The starting design was a 69-residue helical minibinder that lay with its second and third helices against the target, the UPF0122 protein DCR73_05530 from Bacillota.

Target sequence (possibly a single domain of the protein): MDELEKKDRYNKLLFIYGNLLTENRLEKIESYFALDLSLSEIAEEDGVSRNAVHLSIKEAIKELEYYESKLHLLERRERIEKLLEDDKSIDEIKETLKKEIEYGI

Starting design: MREDEDEEEAFEELAELAEELEDTGSLLGRRFVRQFRYFLSEAPKMSPGERTFMILRMIFIAARILRRR

The predicted pose of the binder on its target:
């Protein structure tokens, strides 16, 4: 996965799961992927070491991927969004959503 | 109410937040404004769902920056 694809993925996961992270971890990973701050810039802004920032971001990534591996909310959101883009009928959209609800979103 | 009217209101809120963040002069404010301008350039290429998602996401990010000390 290239860096642009990582940025896109983690920003989406942050929107879905970000409130499950500690505020400190959320702020650092957001600054890195959403605001494009360097590790050094984040460290300076937060008054911590660059290594502490790097570790916090790695831990946040592991948490986000863990939640997605169990809940699949991003995968399901993207499937629904694709149905809306493909000009599916209202009946087709309703049937797909019923299946998503039945499977325990 | 129509979804595009709700999106328009959310966008206006986002634009106000971006102006407020620009006025702070802070690094985080400048980087947020840069991302906002990038969003404006990419928005015509996005689906309505993607656009709304990005607007809401940026509103929450802006709110978090403004709450930081």
């Amino acid at each position: 996965m290239d860096e642009l694809e990582k940025k896109d993925r983690y920003n989406k996961l942050l929107f879905i799961y970000g409130n499950l992270l500690t505020e400190n971890r959320l702020e650092k990973i957001e600054s890195y992927f959403a605001l494009d701050l360097s590790l050094s810039e984040i460290a300076e802004e937060d008054g911590v070491s660059r290594n502490a920032v790097h570790l916090s971001i790695k831990e946040a990534i592991k948490e986000l991927e863990y939640y997605e591996s169990k809940l699949h909310l991003l995968e399901r959101r993207e499937r629904i969004e694709k149905l809306l883009e493909d000009d599916k009928s209202i009946d087709e959209i309703k049937e797909t959503l019923k299946k998503e609800i039945e499977y325990g979103i | 109410m129509r979804e595009d009217e709700d999106e328009e209101e959310a966008f206006e809120e986002l634009a106000e937040l971006a102006e407020e963040l620009e006025d702070t002069g802070s690094l985080l404010g400048r980087r947020f404004v840069r991302q906002f301008r990038y969003f404006l350039s990419e928005a015509p290429k996005m689906s309505p769902g993607e656009r709304t998602f990005m607007i809401l996401r940026m509103i929450f990010i802006a709110a978090r920056i403004l709450r930081r000390r």

All structures and binding outcomes here came from computed predictions of the interface, and none was measured.

On binder helix 2, L27, L28, R31 and F32 gathered around the target's L35 and L37. Binder R31 also formed a salt bridge with target E41, and binder Q35 hydrogen-bonded to target D36. On helix 3, F53, L56, R57 and F60 surrounded the target's F15, and I61 and I65 met its L35. Binder R64 and R68 paired with target E30 and E27, respectively.

Each step made one or more substitutions in the incumbent, the best binder so far, and they were carried forward only if the variant ranked better.

The first step, R57F, sharply decreased predicted affinity. The arginine had hydrogen-bonded to target N11 and rested against target F15. Phenylalanine could not supply that hydrogen bond, but the variant had no reliable placement on the target, so the cause remained uncertain.

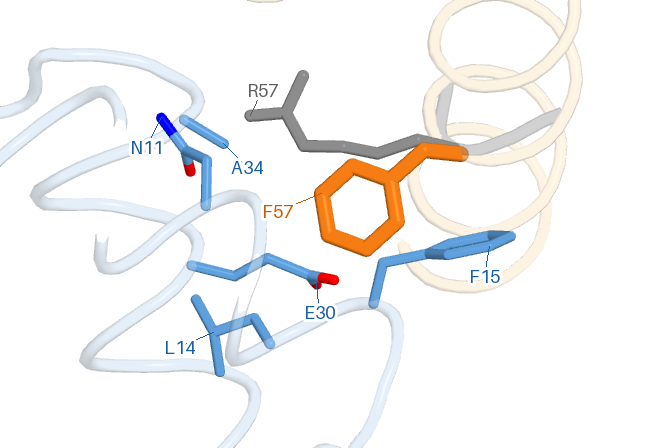
R57F laid onto the earlier design's pose, with the old side chain in gray, the new one in orange and target residues, including N11, F15 and A34, in blue. Throughout, dashed lines are the polar contacts of just the one model drawn; the discussion ignores those that don't recur across predictions.

R57Q also ranked far worse than the starting design. Glutamine is polar but shorter than arginine and uncharged, and no dependable binding mode emerged. The ability to hydrogen-bond was apparently not enough beside target N11 and F15.

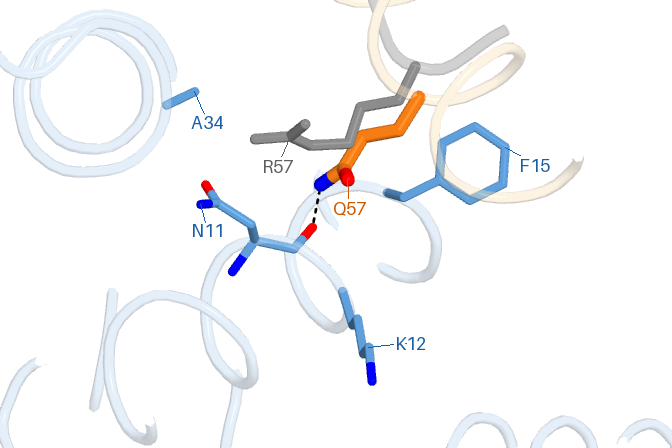
R57Q beside target N11, K12, F15 and A34.

With L28R, computed binding went up, and the variant became the incumbent. On helix 2, the leucine had touched only target L37. The arginine instead lay against target L35, hydrogen-bonded to S31 and formed salt bridges with E27 and D46. A long, positive side chain probably suited this acidic stretch of the target.

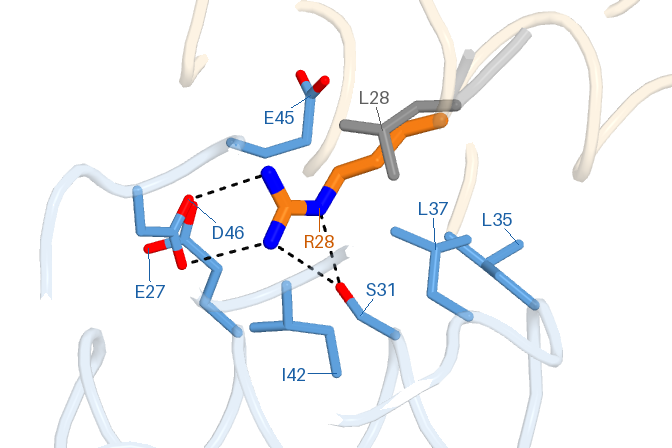
L28R among target residues including E27, S31, L35, L37 and D46.

R31I+R64K made predicted binding much weaker. Binder R31 had covered target L35 and L37 while bonding to the D36 backbone and E41, and binder R64 had met target L26 and E30. Isoleucine gave up the polar chemistry, whereas lysine kept the charge in a smaller group. The variant could not be placed with confidence, and neither substitution could be blamed alone.

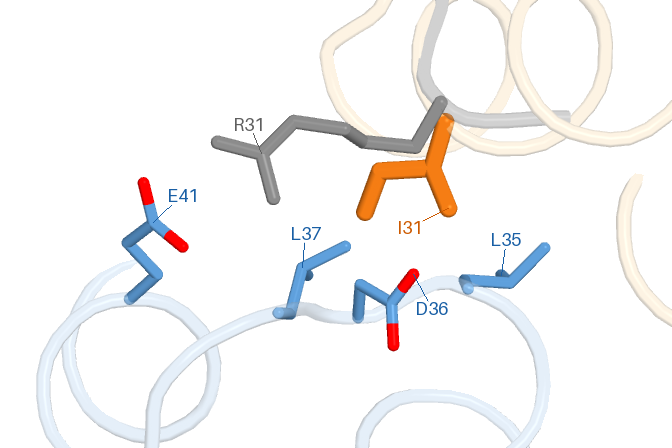
R31I laid onto the earlier pose near target L35, D36, L37 and E41.

Predicted affinity decreased with R28Y. The tyrosine hydrogen-bonded to target D46 and leaned on L37 and E45, but the arginine's salt bridges and its bond to target S31 were gone. A new contact between binder Q35 and target L35 did not compensate, suggesting that charge mattered more than bulk at position 28.

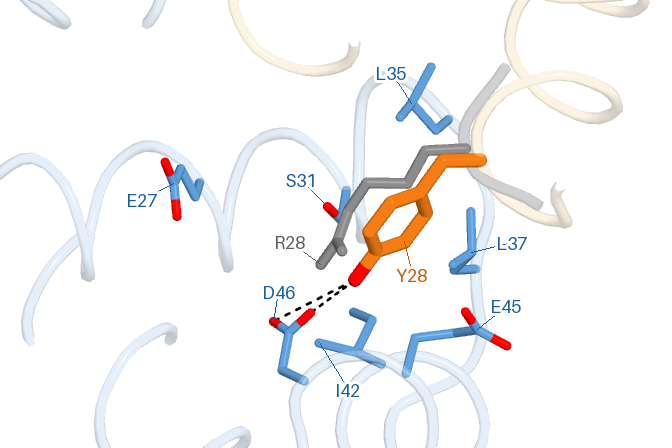
R28Y with target residues including S31, L37, E45 and D46.

The next step, L27N, ranked worse. The leucine had rested across target L37, E41 and E45. Asparagine made backbone-mediated hydrogen bonds with those glutamates but left L37. Although binder R28 gained contacts, binder F53, F60 and I65 lost theirs with target R77, F15 and L35, respectively. The nonpolar leucine may have helped seat the whole binder.

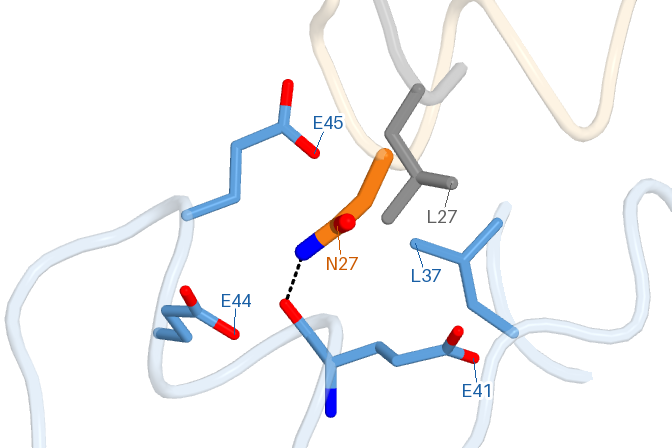
L27N beside target L37, E41, E44 and E45.

Computed binding went down steeply with F53M+R57L. Binder F53 had contacted target F15 and R77, near the hydrogen bond from binder R57 to target N11. The pair removed an aromatic ring and a polar group together, and without a trustworthy model of the complex, their effects could not be traced.

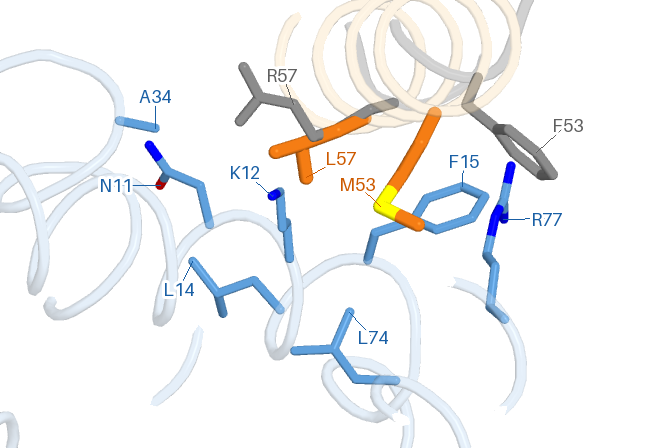
F53M+R57L near target residues including N11, F15 and R77.

R57F+F60W increased predicted affinity, and both substitutions joined R28 in the incumbent. Binder F57 lost the hydrogen bond to target N11 but still touched N11 and F15, and it now reached L14 and A34. Binder W60 kept target F15 and added L14 and L26. Elsewhere, binder F53 met target K12, binder I61 met target A34, and binder R64 gained a salt bridge with target E23.

The rings plausibly covered this nonpolar patch more fully together. R57F had ranked far worse in the starting design, so its effect seemed to depend on W60, R28 or both. F60W was never tried alone.

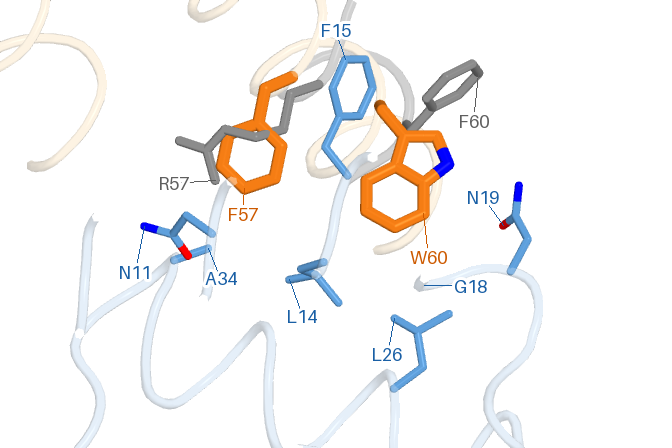
R57F+F60W with target residues including N11, L14, F15, L26 and A34.

After R28L+R31N, predicted binding was far weaker. The binder's arginines had formed salt bridges with target D46 and E41 and hydrogen bonds with S31 and the D36 backbone. No convincing pose remained, perhaps because helix 2 had lost both positive charges opposite an acidic surface.

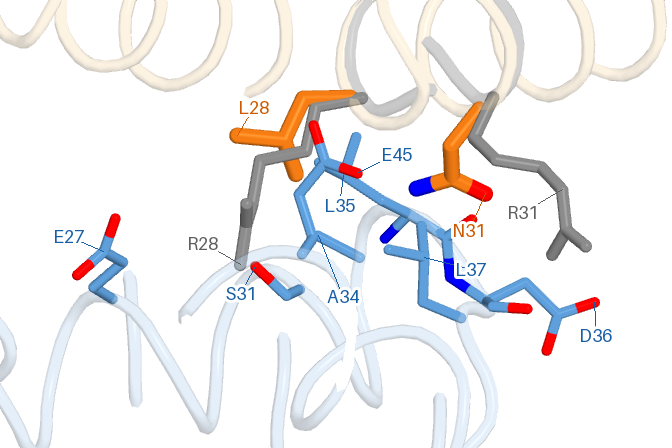
R28L+R31N laid onto the earlier pose, with target residues including S31, L35, D36 and L37.

L27F ranked far worse than the incumbent. The leucine had fitted against target L37 and E45, and a rigid ring may have been harder to accommodate there. The variant's placement was too uncertain to show this.

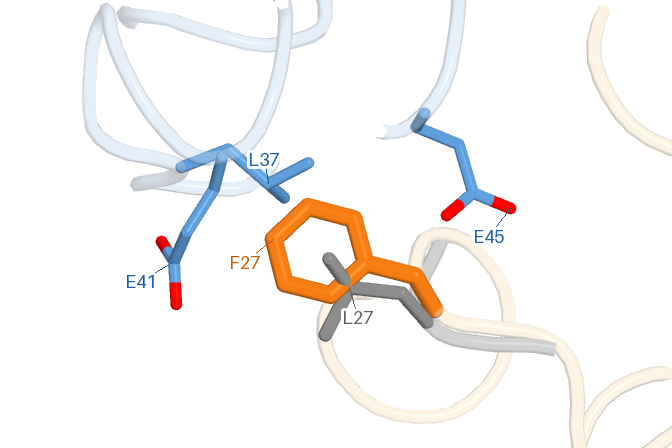
L27F laid onto the earlier pose beside target L37, E41 and E45.

G49F made predicted binding stronger and was carried forward. The glycine, near the start of helix 3, had made no lasting contact with the target. Phenylalanine reached target E81, L84 and E85, probably extending the interface by covering the leucine and the nonpolar stems of the glutamates.

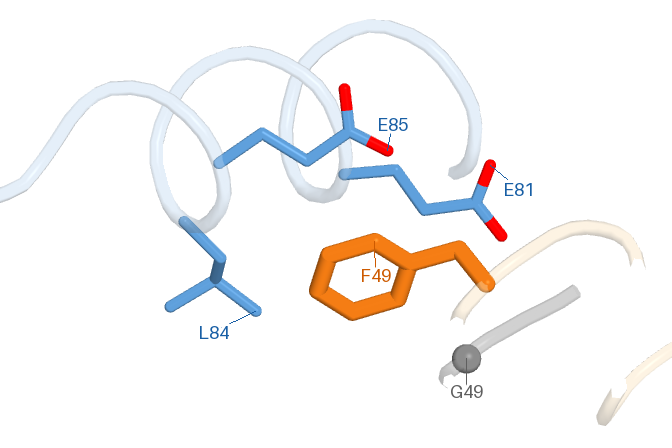
G49F beside target E81, L84 and E85.

With R64N, computed binding went down sharply. The arginine had bridged target E23 and E30 while lying along L26, and the variant found no reliable pose. A short, neutral asparagine presumably lacked both the reach and the charge to hold those glutamates.

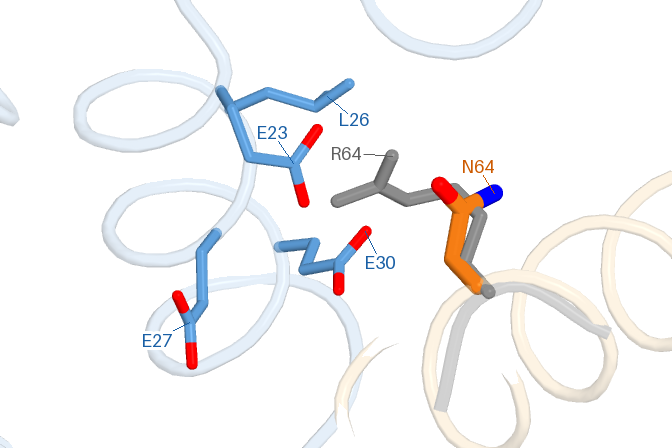
R64N laid onto the earlier pose near target E23, L26, E27 and E30.

Predicted affinity increased with I59S+I65L, and this variant became the incumbent. Binder position 59 had no consistent target contact before or after, and binder L65 touched target L35 just as the isoleucine had. The contacts did not explain the gain or show which substitution produced it.

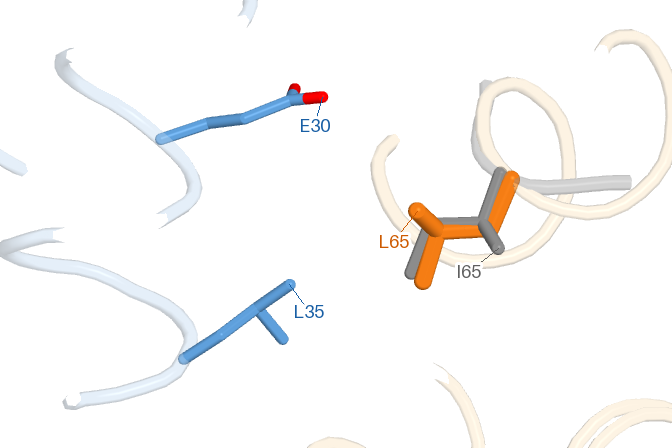
I65L beside target E30 and L35.

F32H left predicted binding about the same and was not kept. Histidine met target L35 as phenylalanine had, and binder F53 picked up a contact with target N11. Position 32 seemed to tolerate a smaller, more polar ring.

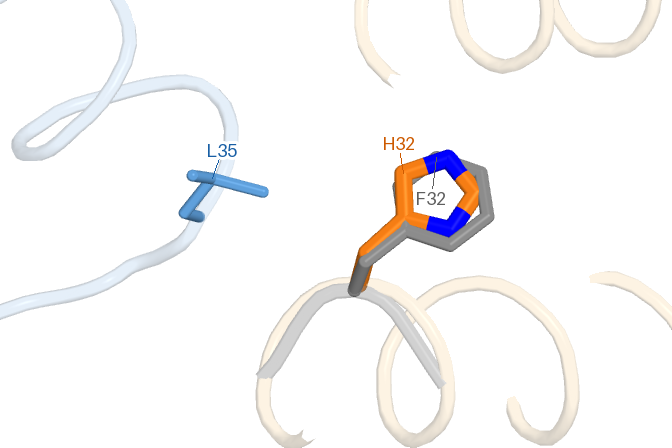
F32H beside target L35.

F57L brought a large decrease in predicted affinity. Leucine retained target N11 and F15 but no longer reached L14 or A34, and binder I61 lost target E30 and A34. New contacts from binder F53 to target R77 and from binder W60 to target G18 did not make up for this. The step isolated position 57 and suggested that, alongside W60, the larger ring filled space that leucine could not.

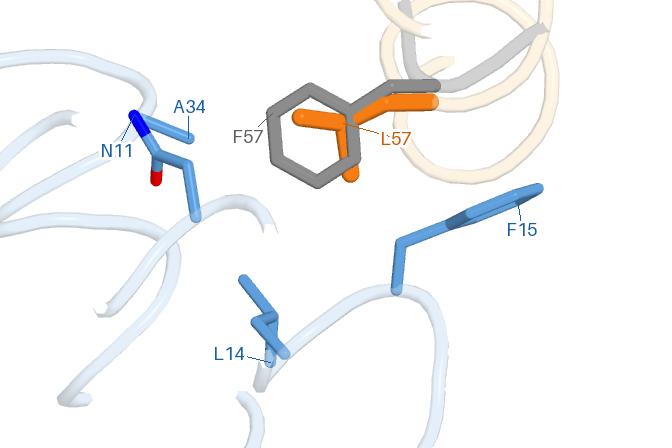
F57L among target N11, L14, F15 and A34.

L27F, applied this time to the incumbent carrying F49, S59 and L65, ranked far worse again. The ring touched target L37 but lost the leucine's contact with E45, and the salt bridge from binder R31 to target E41 disappeared. The extra bulk may have disturbed its neighbors.

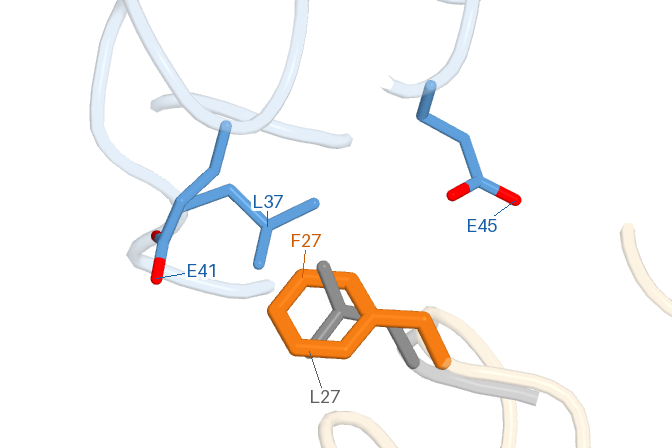
L27F with target L37, E41 and E45.

Computed binding was essentially unchanged by E22H+Y38E, so the incumbent stayed. Neither position 22 on helix 1 nor position 38 on helix 2 engaged the target steadily, before or after, which fitted the neutral result. Binder F53 gained a contact with target N11, to no evident benefit.

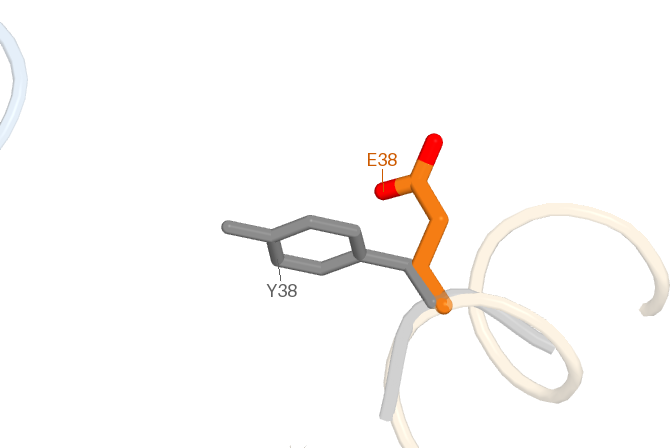
Y38E, with no target residue close enough to be drawn.

For L27F+E50D, predicted binding was much weaker. Here binder F27 kept the leucine's contacts with target L37 and E45. Binder E50 had had no regular partner, but the aspartate sat close to the like charge of target E81, and binder R68 lost its salt bridge with target E23. Repulsion may have contributed, although L27F had already ranked far worse by itself.

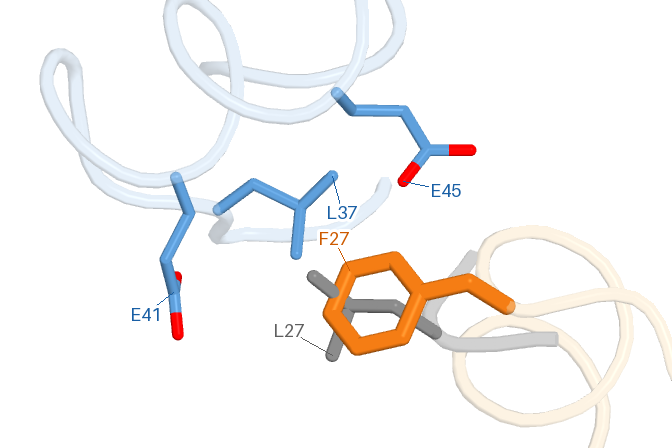
L27F near target L37, E41 and E45.

R28E+R68Y greatly decreased predicted affinity. Binder R28 had bonded to target S31 and D46, and binder R68 had paired with target E23 and E27. Reversing one charge and removing the other probably spoiled the match to these acidic patches, but the complex could not be modelled reliably and the two effects were not separated.

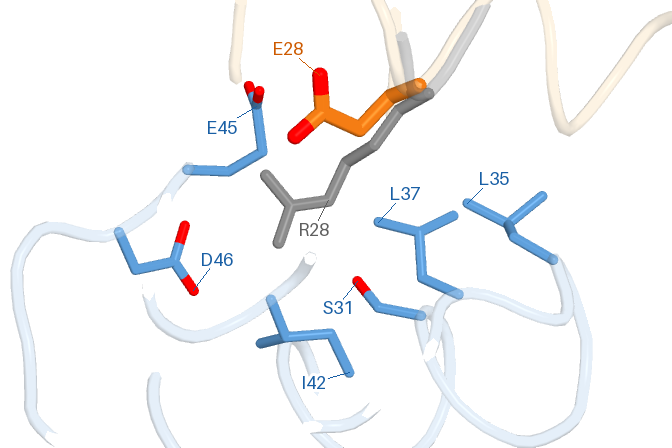
R28E laid onto the earlier pose, with target residues including S31, L35, E45 and D46.

The best design overall carried L28R+G49F+R57F+I59S+F60W+I65L. It ranked far better than the starting design, and its interface was predicted with confidence.

Final design: MREDEDEEEAFEELAELAEELEDTGSLRGRRFVRQFRYFLSEAPKMSPFERTFMILFMSWIAARLLRRR

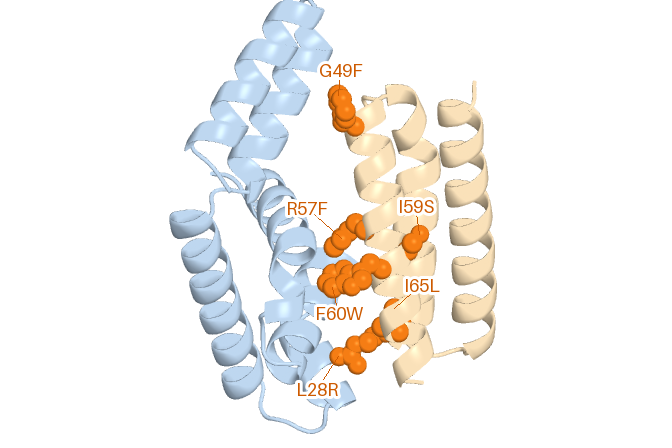
The whole final complex, with the target in pale blue, the binder in pale orange and the side chains that differ from the start as orange spheres.

Against this target, the predictions favored a broad aromatic face on binder helix 3. Binder F53, F57 and W60, together with L56, surrounded target F15, with F57 and W60 also reaching target L14, while binder F49 extended the interface to target L84. Phenylalanine at 57 was favored only in designs that also held W60 and R28. Binder I61 lay against target E30 and A34, and binder F32 and L65 covered target L35, with histidine tolerated at 32. At binder position 27, leucine was preferred over both asparagine and phenylalanine.

Around these nonpolar patches, the predictions favored long, positive side chains facing the target's acids: binder R28 for target D46, R31 for target E41, R64 for target E23 and E30, and R68 for target E23 and E27. The evidence was direct at 28 and 64, whereas 31 and 68 were changed only alongside other positions. Binder Q35 and S47, never varied, added hydrogen bonds to target D36 and E85. For predicted affinity, the changes to avoid were neutralizing or reversing those arginines, shrinking F57 beside W60, putting an aromatic ring or a short polar side chain at 27 and, less certainly, bringing an acid close to target E81.